Mutating a nanobody against quinol monooxygenase YgiN

The starting design is a nanobody modelled against quinol monooxygenase YgiN from Actinomycetes. All structures here are computer-generated, and every effect on binding is predicted from them rather than measured.

Target sequence: MSLHVVAECRAAVGREDRLRTALEAMIEPSLAEPGCLSYQPFVNPNDPAHLVVVEEWTDAAALEAHFTTQHFKHVAEVFDEILAEPLAIHRLTPE

Starting nanobody: QVQLQESGGGLVQPGGSLRLSCAASGFTISDRNMYWVRQAPEKGLEWVSTIKKDLSYTYYKDSVKGRFTVSRDNAKNTLYLQMNSLKPEDAAQYYCATGKGGMLYDLEYRGQGTQVTVSS

Predicted complex (target, then binder):
């Protein structure tokens, strides 16, 4: 069974464009991971500081491997500067 | 190494106030973004407040905005959360936390927490 994930990001004031750019830069490297099935950032139309990434992974181990990649470690350092609150990773359970 | 110790919790009546403290050791508190998070019994961890390295930038969960104030004293290497107009829904174990690129459920460093109880 594939694992569906929503990553929730909220930008610090004035950092909305930087957050969008950082998430856009994550698309290609994430899709290159063997266990990544999809990786799609979206902007909340009612709140431009609120962005989500809708993701699909082959399994939980693939998601855990994602957190160890150089591209994730790099963006996590960027997030430390540009997010208002800690990144929230929601693993979606069927049912 | 890096250690955080929360204190200042207790029992208060609705509408009351508490000031939480978070003593940090092993790092300089002004070099990091610091967070307050809380967990009520049988609930998930909930973000409450952020103070960014620059003291001009603080952020609050909507339900506490205007009632809670995060601050720090760099000379004492201590983070504070002033909680006013406390409500029953604020009752929780409160933690201060930090970490690079922190994910809410996986912040690198967090203390043991301090309990806040709000009851009539």
């Amino acid at each position: 069974m594939s694992l569906h994930v929503v990553a929730e990001c909220r930008a610090a004031v004035g950092r909305e464009d930087r957050l969008r750019t950082a998430l856009e830069a994550m698309i290609e490297p994430s899709l290159a991971e063997p266990g990544c099935l999809s990786y799609q950032p979206f902007v909340n139309p009612n709140d431009p500081a609120h962005l989500v990434v809708v993701e699909e992974w082959t399994d939980a181990a693939a998601l855990e491997a994602h957190f160890t990649t150089q591209h994730f470690k790099h963006v996590a350092e960027v997030f430390d500067e540009i997010l208002a609150e800690p990144l929230a990773i929601h693993r979606l359970t069927p049912e | 190494q890096v250690q955080l110790q929360e204190s200042g919790g207790g029992l208060v009546q609705p509408g009351g106030s508490l000031r939480l403290s978070c003593a940090a050791s092993g790092f300089t508190i002004s070099d990091r973004n610091m967070y307050w998070v809380r967990q009520a019994p049988e609930k998930g961890l909930e973000w409450v407040s952020t103070i960014k390295k620059d003291l001009s930038y603080t952020y609050y969960k909507d339900s506490v905005k205007g009632r809670f104030t995060v601050s720090r004293d760099n000379a004492k290497n201590t983070l504070y959360l002033q909680m006013n107009s406390l409500k029953p829904e604020d009752a929780a174990q409160y933690y201060c936390a930090t970490g690079k690129g922190g994910m809410l459920y996986d912040l690198e460093y967090r203390g043991q927490g301090t309990q806040v109880t709000v009851s009539s």

Numbering is sequential along each chain, with no antibody scheme, and residues are the nanobody's unless marked as the target's. The nanobody sits over a target helix and the loop that follows it. Asn33 in CDR1 and Thr50 and Lys52 in CDR2 hydrogen-bond to the target backbone between Asp80 and Ala84, while Tyr59 reaches a second target loop at Ala12 and Val13. Tyr35, framework Trp47 and Leu107 surround target Pro86. In CDR3, Gly102 and Leu104 pair backbone to backbone with target Leu87, and Met103 lies against target Phe67 and Leu87. This design is the current lead.

Met103Ile/Asp106Met ranks about level with the start. Ile103 trades target Phe67 for Phe72, and Met106 takes up Phe67, where the aspartate had no stable partner. The extra hydrophobic contact brings no net benefit, and neither mutation is kept.

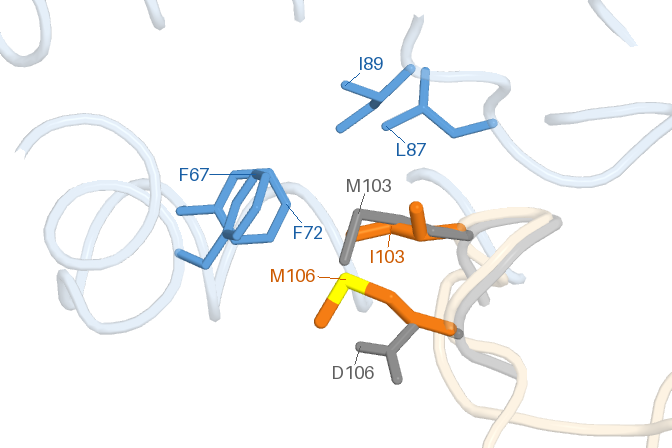
Met103Ile/Asp106Met near target Phe67, Phe72 and Leu87, with old side chains gray, new ones orange and target residues blue. Throughout, dashed lines are the polar contacts of just the one model drawn; the text follows the consensus of the predictions, so the two can differ.

Thr50Asn leaves computed binding essentially unchanged. Asparagine, also small and polar, preserves the hydrogen bond to the backbone of target Ala84. Tyr35, Lys52 and Tyr57 gain contacts, but Leu104 loses its backbone bond to target Leu87, which may offset them. Thr50 stays.

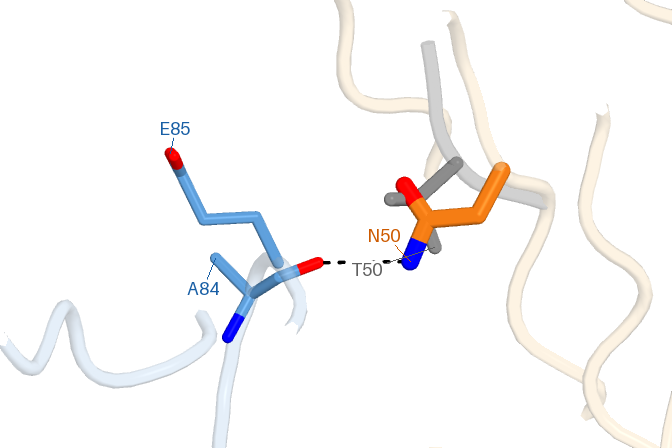
Thr50Asn beside target Ala84 and Glu85.

Ser56Gly is a predicted gain and becomes the current lead. Neither residue at this CDR2 position holds a contact with the target, but nearby Lys53 now forms salt bridges with target Asp80 and Glu81. Glycine may let the loop bend so that the lysine reaches these acids.

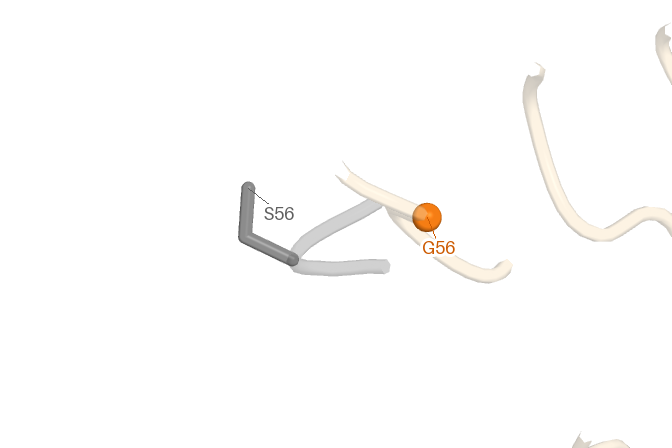
Ser56Gly, with the old binder laid onto the new pose and no target residue close enough to draw.

Gly56Ser/Met103Ile ranks far lower than the current lead. Ile103 touches target Phe72 in place of Phe67, and Lys53 loses its salt bridge to target Asp80. Undoing the glycine plausibly contributes, though this mutant does not separate the two effects.

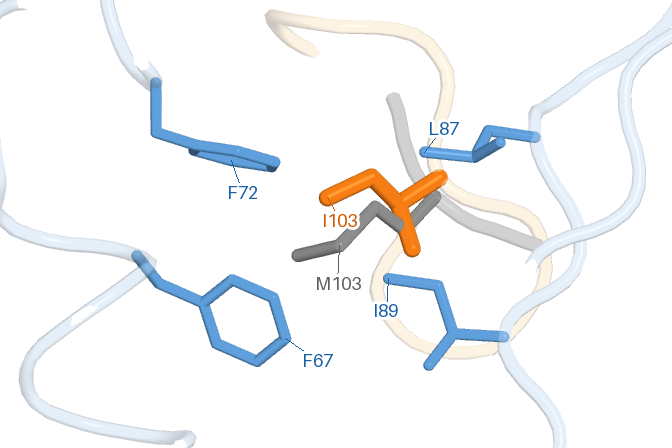
Met103Ile among target Phe67, Phe72, Leu87 and Ile89.

With Tyr35Phe/Tyr59Phe, computed binding goes down sharply. In the current lead, Tyr35 rests on target Pro86, and Tyr59 lies against target Ala12 and Ala84 while hydrogen-bonding to the Val13 backbone. The mutant cannot be placed reliably, so its contacts are unknown. Only the hydroxyls are removed, suggesting that at least one matters.

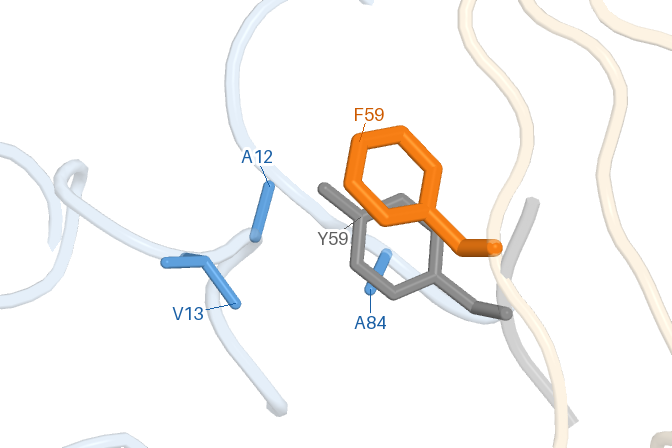
Tyr59Phe beside target Ala12, Val13 and Ala84.

Met103Ile/Tyr105Asp is predicted to be advantageous, and both mutations join Gly56 in the current lead. Ile103 keeps target Phe67 and Leu87 but lets go of Ile89, and Asp105 gives up the tyrosine's packing against target Ile89 and His90. Target Asp80 also loses a hydrogen bond from Asn33 and its salt bridge with Lys53. These losses do not explain the gain, and neither mutation can be credited alone.

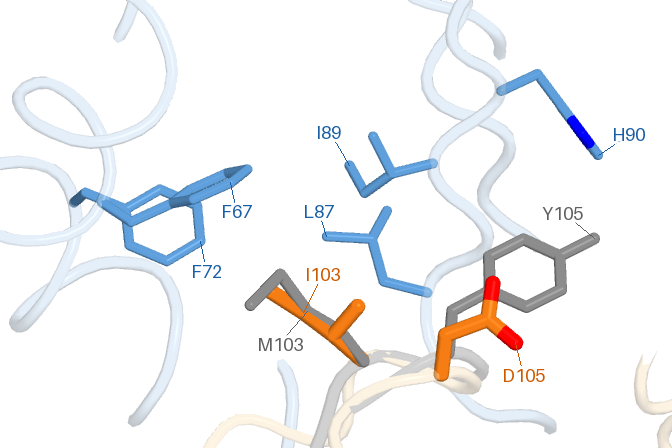
Met103Ile/Tyr105Asp with target Phe67, Phe72, Leu87, Ile89 and His90.

Thr50Leu is a large predicted loss. The threonine hydrogen-bonds to the backbone of target Ala84, whereas the mutant has no dependable binding geometry. Since asparagine kept that bond and was tolerated, the likely problem is a bulky, nonpolar side chain facing a polar backbone group.

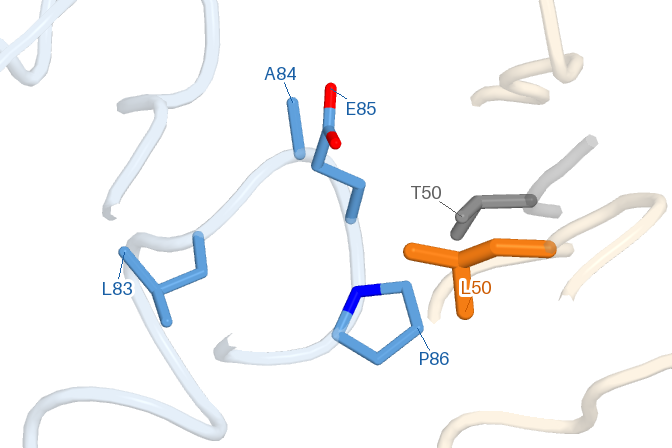
Thr50Leu near target Leu83, Ala84, Glu85 and Pro86.

Gly101Ala is predicted to be tolerated, ranking alongside the current lead without replacing it. The glycine's backbone hydrogen bond to target Asp80 disappears, while Asn33 and Lys53 recover their interactions with that aspartate. The exchange appears roughly even.

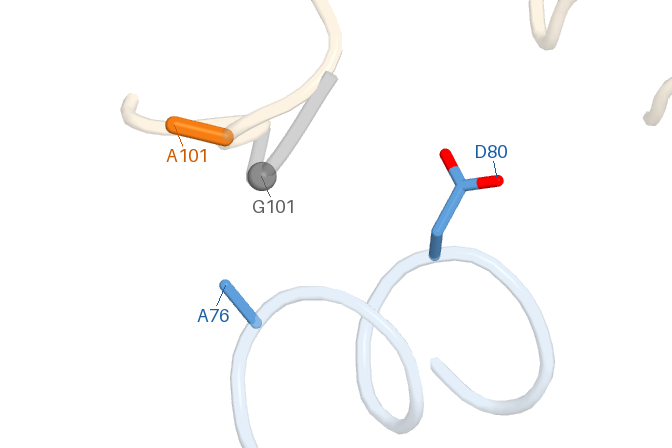
Gly101Ala beside target Ala76 and Asp80.

Lys53Arg/Ile103Phe ranks lower. The salt bridge from position 53 moves from target Glu81 to Asp80, and Lys52 gains a bond to the target's Glu81 backbone. Phe103 adds target Phe72 and Ile89 to the isoleucine's partners. The ring touches more but may fit less well; the contacts alone do not account for the drop.

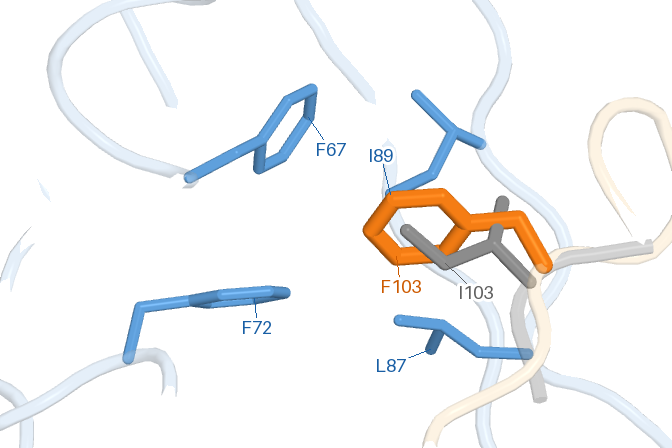
Ile103Phe among target Phe67, Phe72, Leu87 and Ile89.

Leu104Gly is predicted to be severely damaging. Leucine leans on target Pro86 and pairs with the Leu87 backbone, and no trustworthy complex emerges without it. Glycine could in principle make the same backbone bond, so the side chain probably matters both for packing and for steadying CDR3.

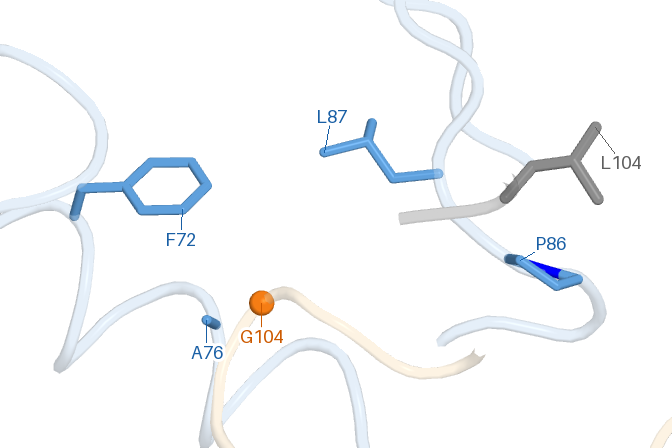
Leu104Gly laid onto the earlier design's pose, with target Phe72, Ala76, Pro86 and Leu87.

Computed binding falls steeply with Gly101Ala/Gly102Lys. Lys102 retains the backbone bond to target Leu87 and adds contact with target Ala76, while the changes around target Asp80 repeat those of Gly101Ala alone. That single mutant was neutral, which points to the lysine. A long, charged side chain may be hard to accommodate so close to the target helix.

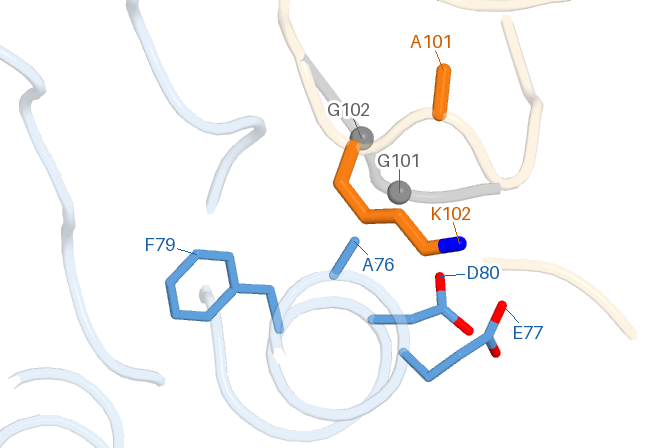
Gly101Ala/Gly102Lys near target Ala76, Glu77, Phe79 and Asp80.

Gly101Ala/Asp106Met ranks higher and is carried forward as the current lead. Met106 lies against target Phe67 and Phe72, aromatic rings better suited to its flexible, nonpolar chain than to aspartate, which made no lasting contact. Ala101 gives up the glycine's bond and only grazes the target, but Asn33 bonds to target Asp80, and Lys52 and Gly102 gain bonds to the target backbone at Glu81 and Ala76, respectively. Because Ala101 alone was neutral, Met106 appears to make the difference. Its benefit seems to depend on context, since Met103Ile/Asp106Met did not improve the start.

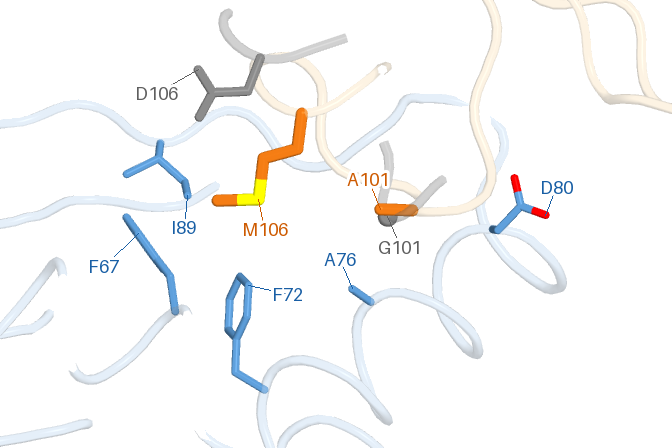
Gly101Ala/Asp106Met with target Phe67, Phe72, Ala76, Asp80 and Ile89.

Ala101Gly/Ile103Phe brings a large predicted loss. Position 101 still only brushes the target, while Phe103 lacks the isoleucine's contacts with target Ala76 and Phe79. Gly102 loses its bond to target Ala76, and Met106 leaves target Phe72. A bulkier ring, a looser backbone or both may unseat the loop.

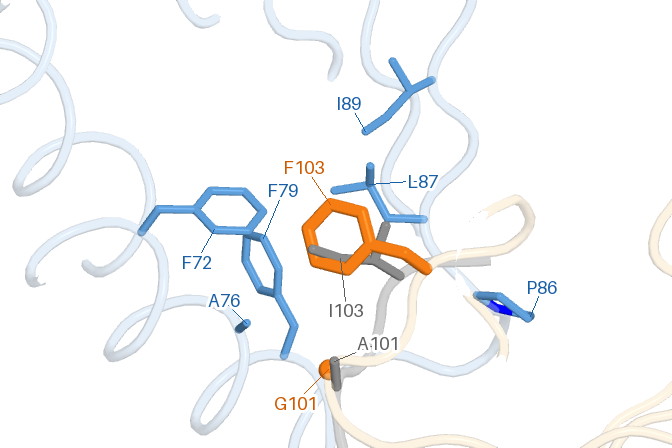
Ala101Gly/Ile103Phe near target Phe72, Ala76, Phe79 and Leu87.

The Gly99Leu mutant ranks far below the current lead. Glycine just skims target Asp80, whereas leucine reaches target Pro86, and Ala101 settles against target Ala76. However, the bond from Gly102 to target Ala76 and the contact of Ile103 with target Ile89 both go, suggesting that the added bulk shifts CDR3.

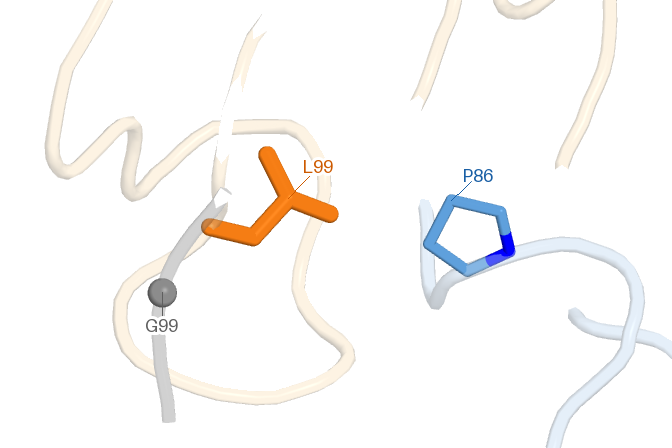
Gly99Leu beside target Pro86.

Tyr35Asp sends computed binding down a long way. Aspartate still touches target Pro86, but a small, charged group is probably a poor substitute for an aromatic face against proline. Leu104 also loses that proline, and Thr50 and Lys52 lose their bonds to the target backbone at Ala84 and Glu81.

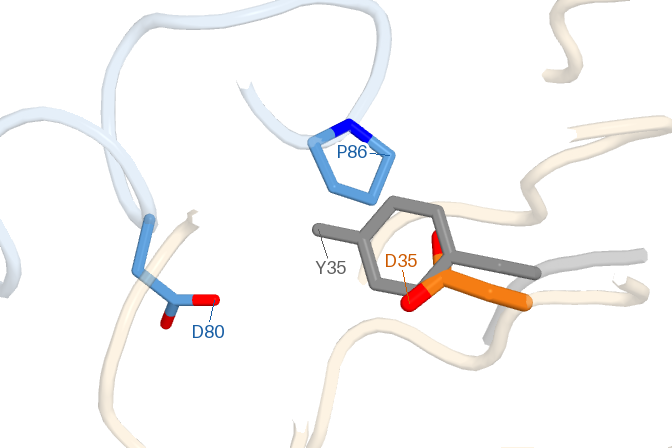
Tyr35Asp with target Asp80 and Pro86.

The reversion Ile103Met is predicted to be strongly damaging. Isoleucine contacts target Phe72, Ala76, Phe79, Leu87 and Ile89, while methionine reaches only Phe67 and Ile89. Met106 loses both target rings and Gly102 its bond to target Ala76, although Lys53 regains target Asp80. In this setting the compact, branched isoleucine seems to seat the loop and leave room for Met106.

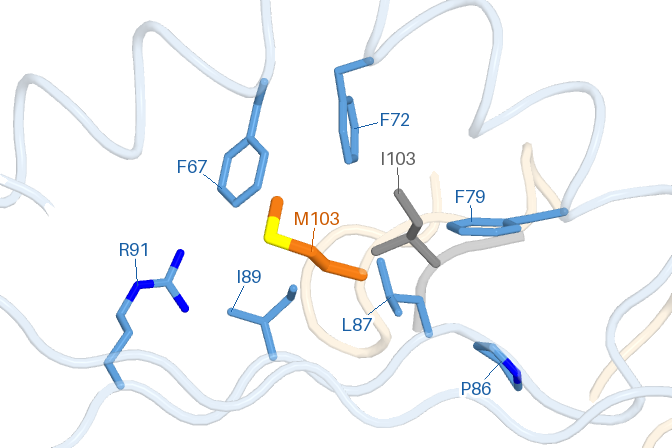
Ile103Met among target Phe67, Phe72, Phe79, Leu87 and Ile89.

Asn33His/Tyr59Phe is a predicted loss. His33 keeps the bond to the backbone of target Asp80 but replaces asparagine's other hydrogen bond to that residue with simple packing. Phe59 still covers target Ala12 and Ala84, and touches Val13 without bonding to it. Either missing hydrogen bond could be responsible.

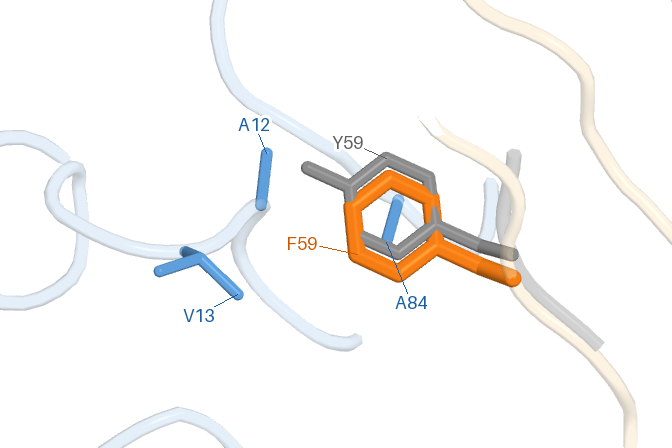
Tyr59Phe with target Ala12, Val13 and Ala84.

The best design overall is Ser56Gly/Gly101Ala/Met103Ile/Tyr105Asp/Asp106Met. It ranks far higher than the start, and its interface is predicted with confidence.

Final sequence: QVQLQESGGGLVQPGGSLRLSCAASGFTISDRNMYWVRQAPEKGLEWVSTIKKDLGYTYYKDSVKGRFTVSRDNAKNTLYLQMNSLKPEDAAQYYCATGKAGILDMLEYRGQGTQVTVSS

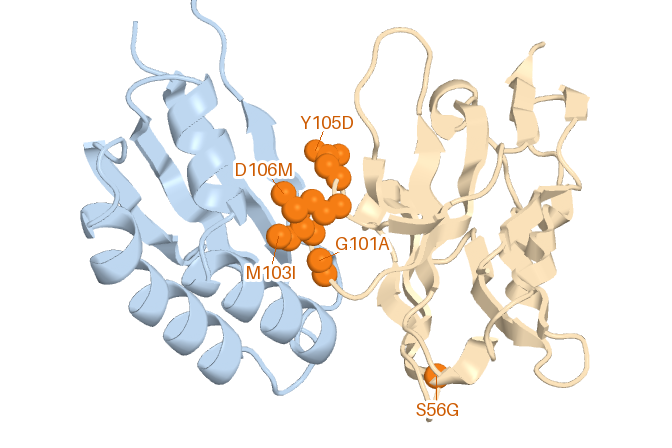
The whole final complex, with the target pale blue, the binder pale orange and side chains that differ from the start as orange spheres.

Against this target, the predictions favor a binder that hydrogen-bonds to exposed backbone and covers the neighboring hydrophobic patch. In CDR3, that means Gly102 and Leu104 paired with target Leu87, a branched Ile103 among target Phe72, Ala76, Phe79, Leu87 and Ile89, and a flexible, nonpolar Met106 on target Phe67 and Phe72. Ala101 and Asp105 accompany this arrangement without any isolated benefit. Target Pro86 is covered by the aromatic Tyr35 and Trp47, together with Leu104.

On the polar side, they favor hydrogen-bond donors at Asn33, Lys52 and Tyr59, a small polar residue such as threonine or asparagine at 50, and glycine at 56, which seems to act through loop shape. They disfavor bulk at 99 or 102, leucine at 50, aspartate at 35, glycine at 104, and methionine at 103 once Ala101 and Met106 are in place. Removing the hydroxyls at both 35 and 59 is also best avoided, as is phenylalanine at 103, although that was only tested alongside other mutations.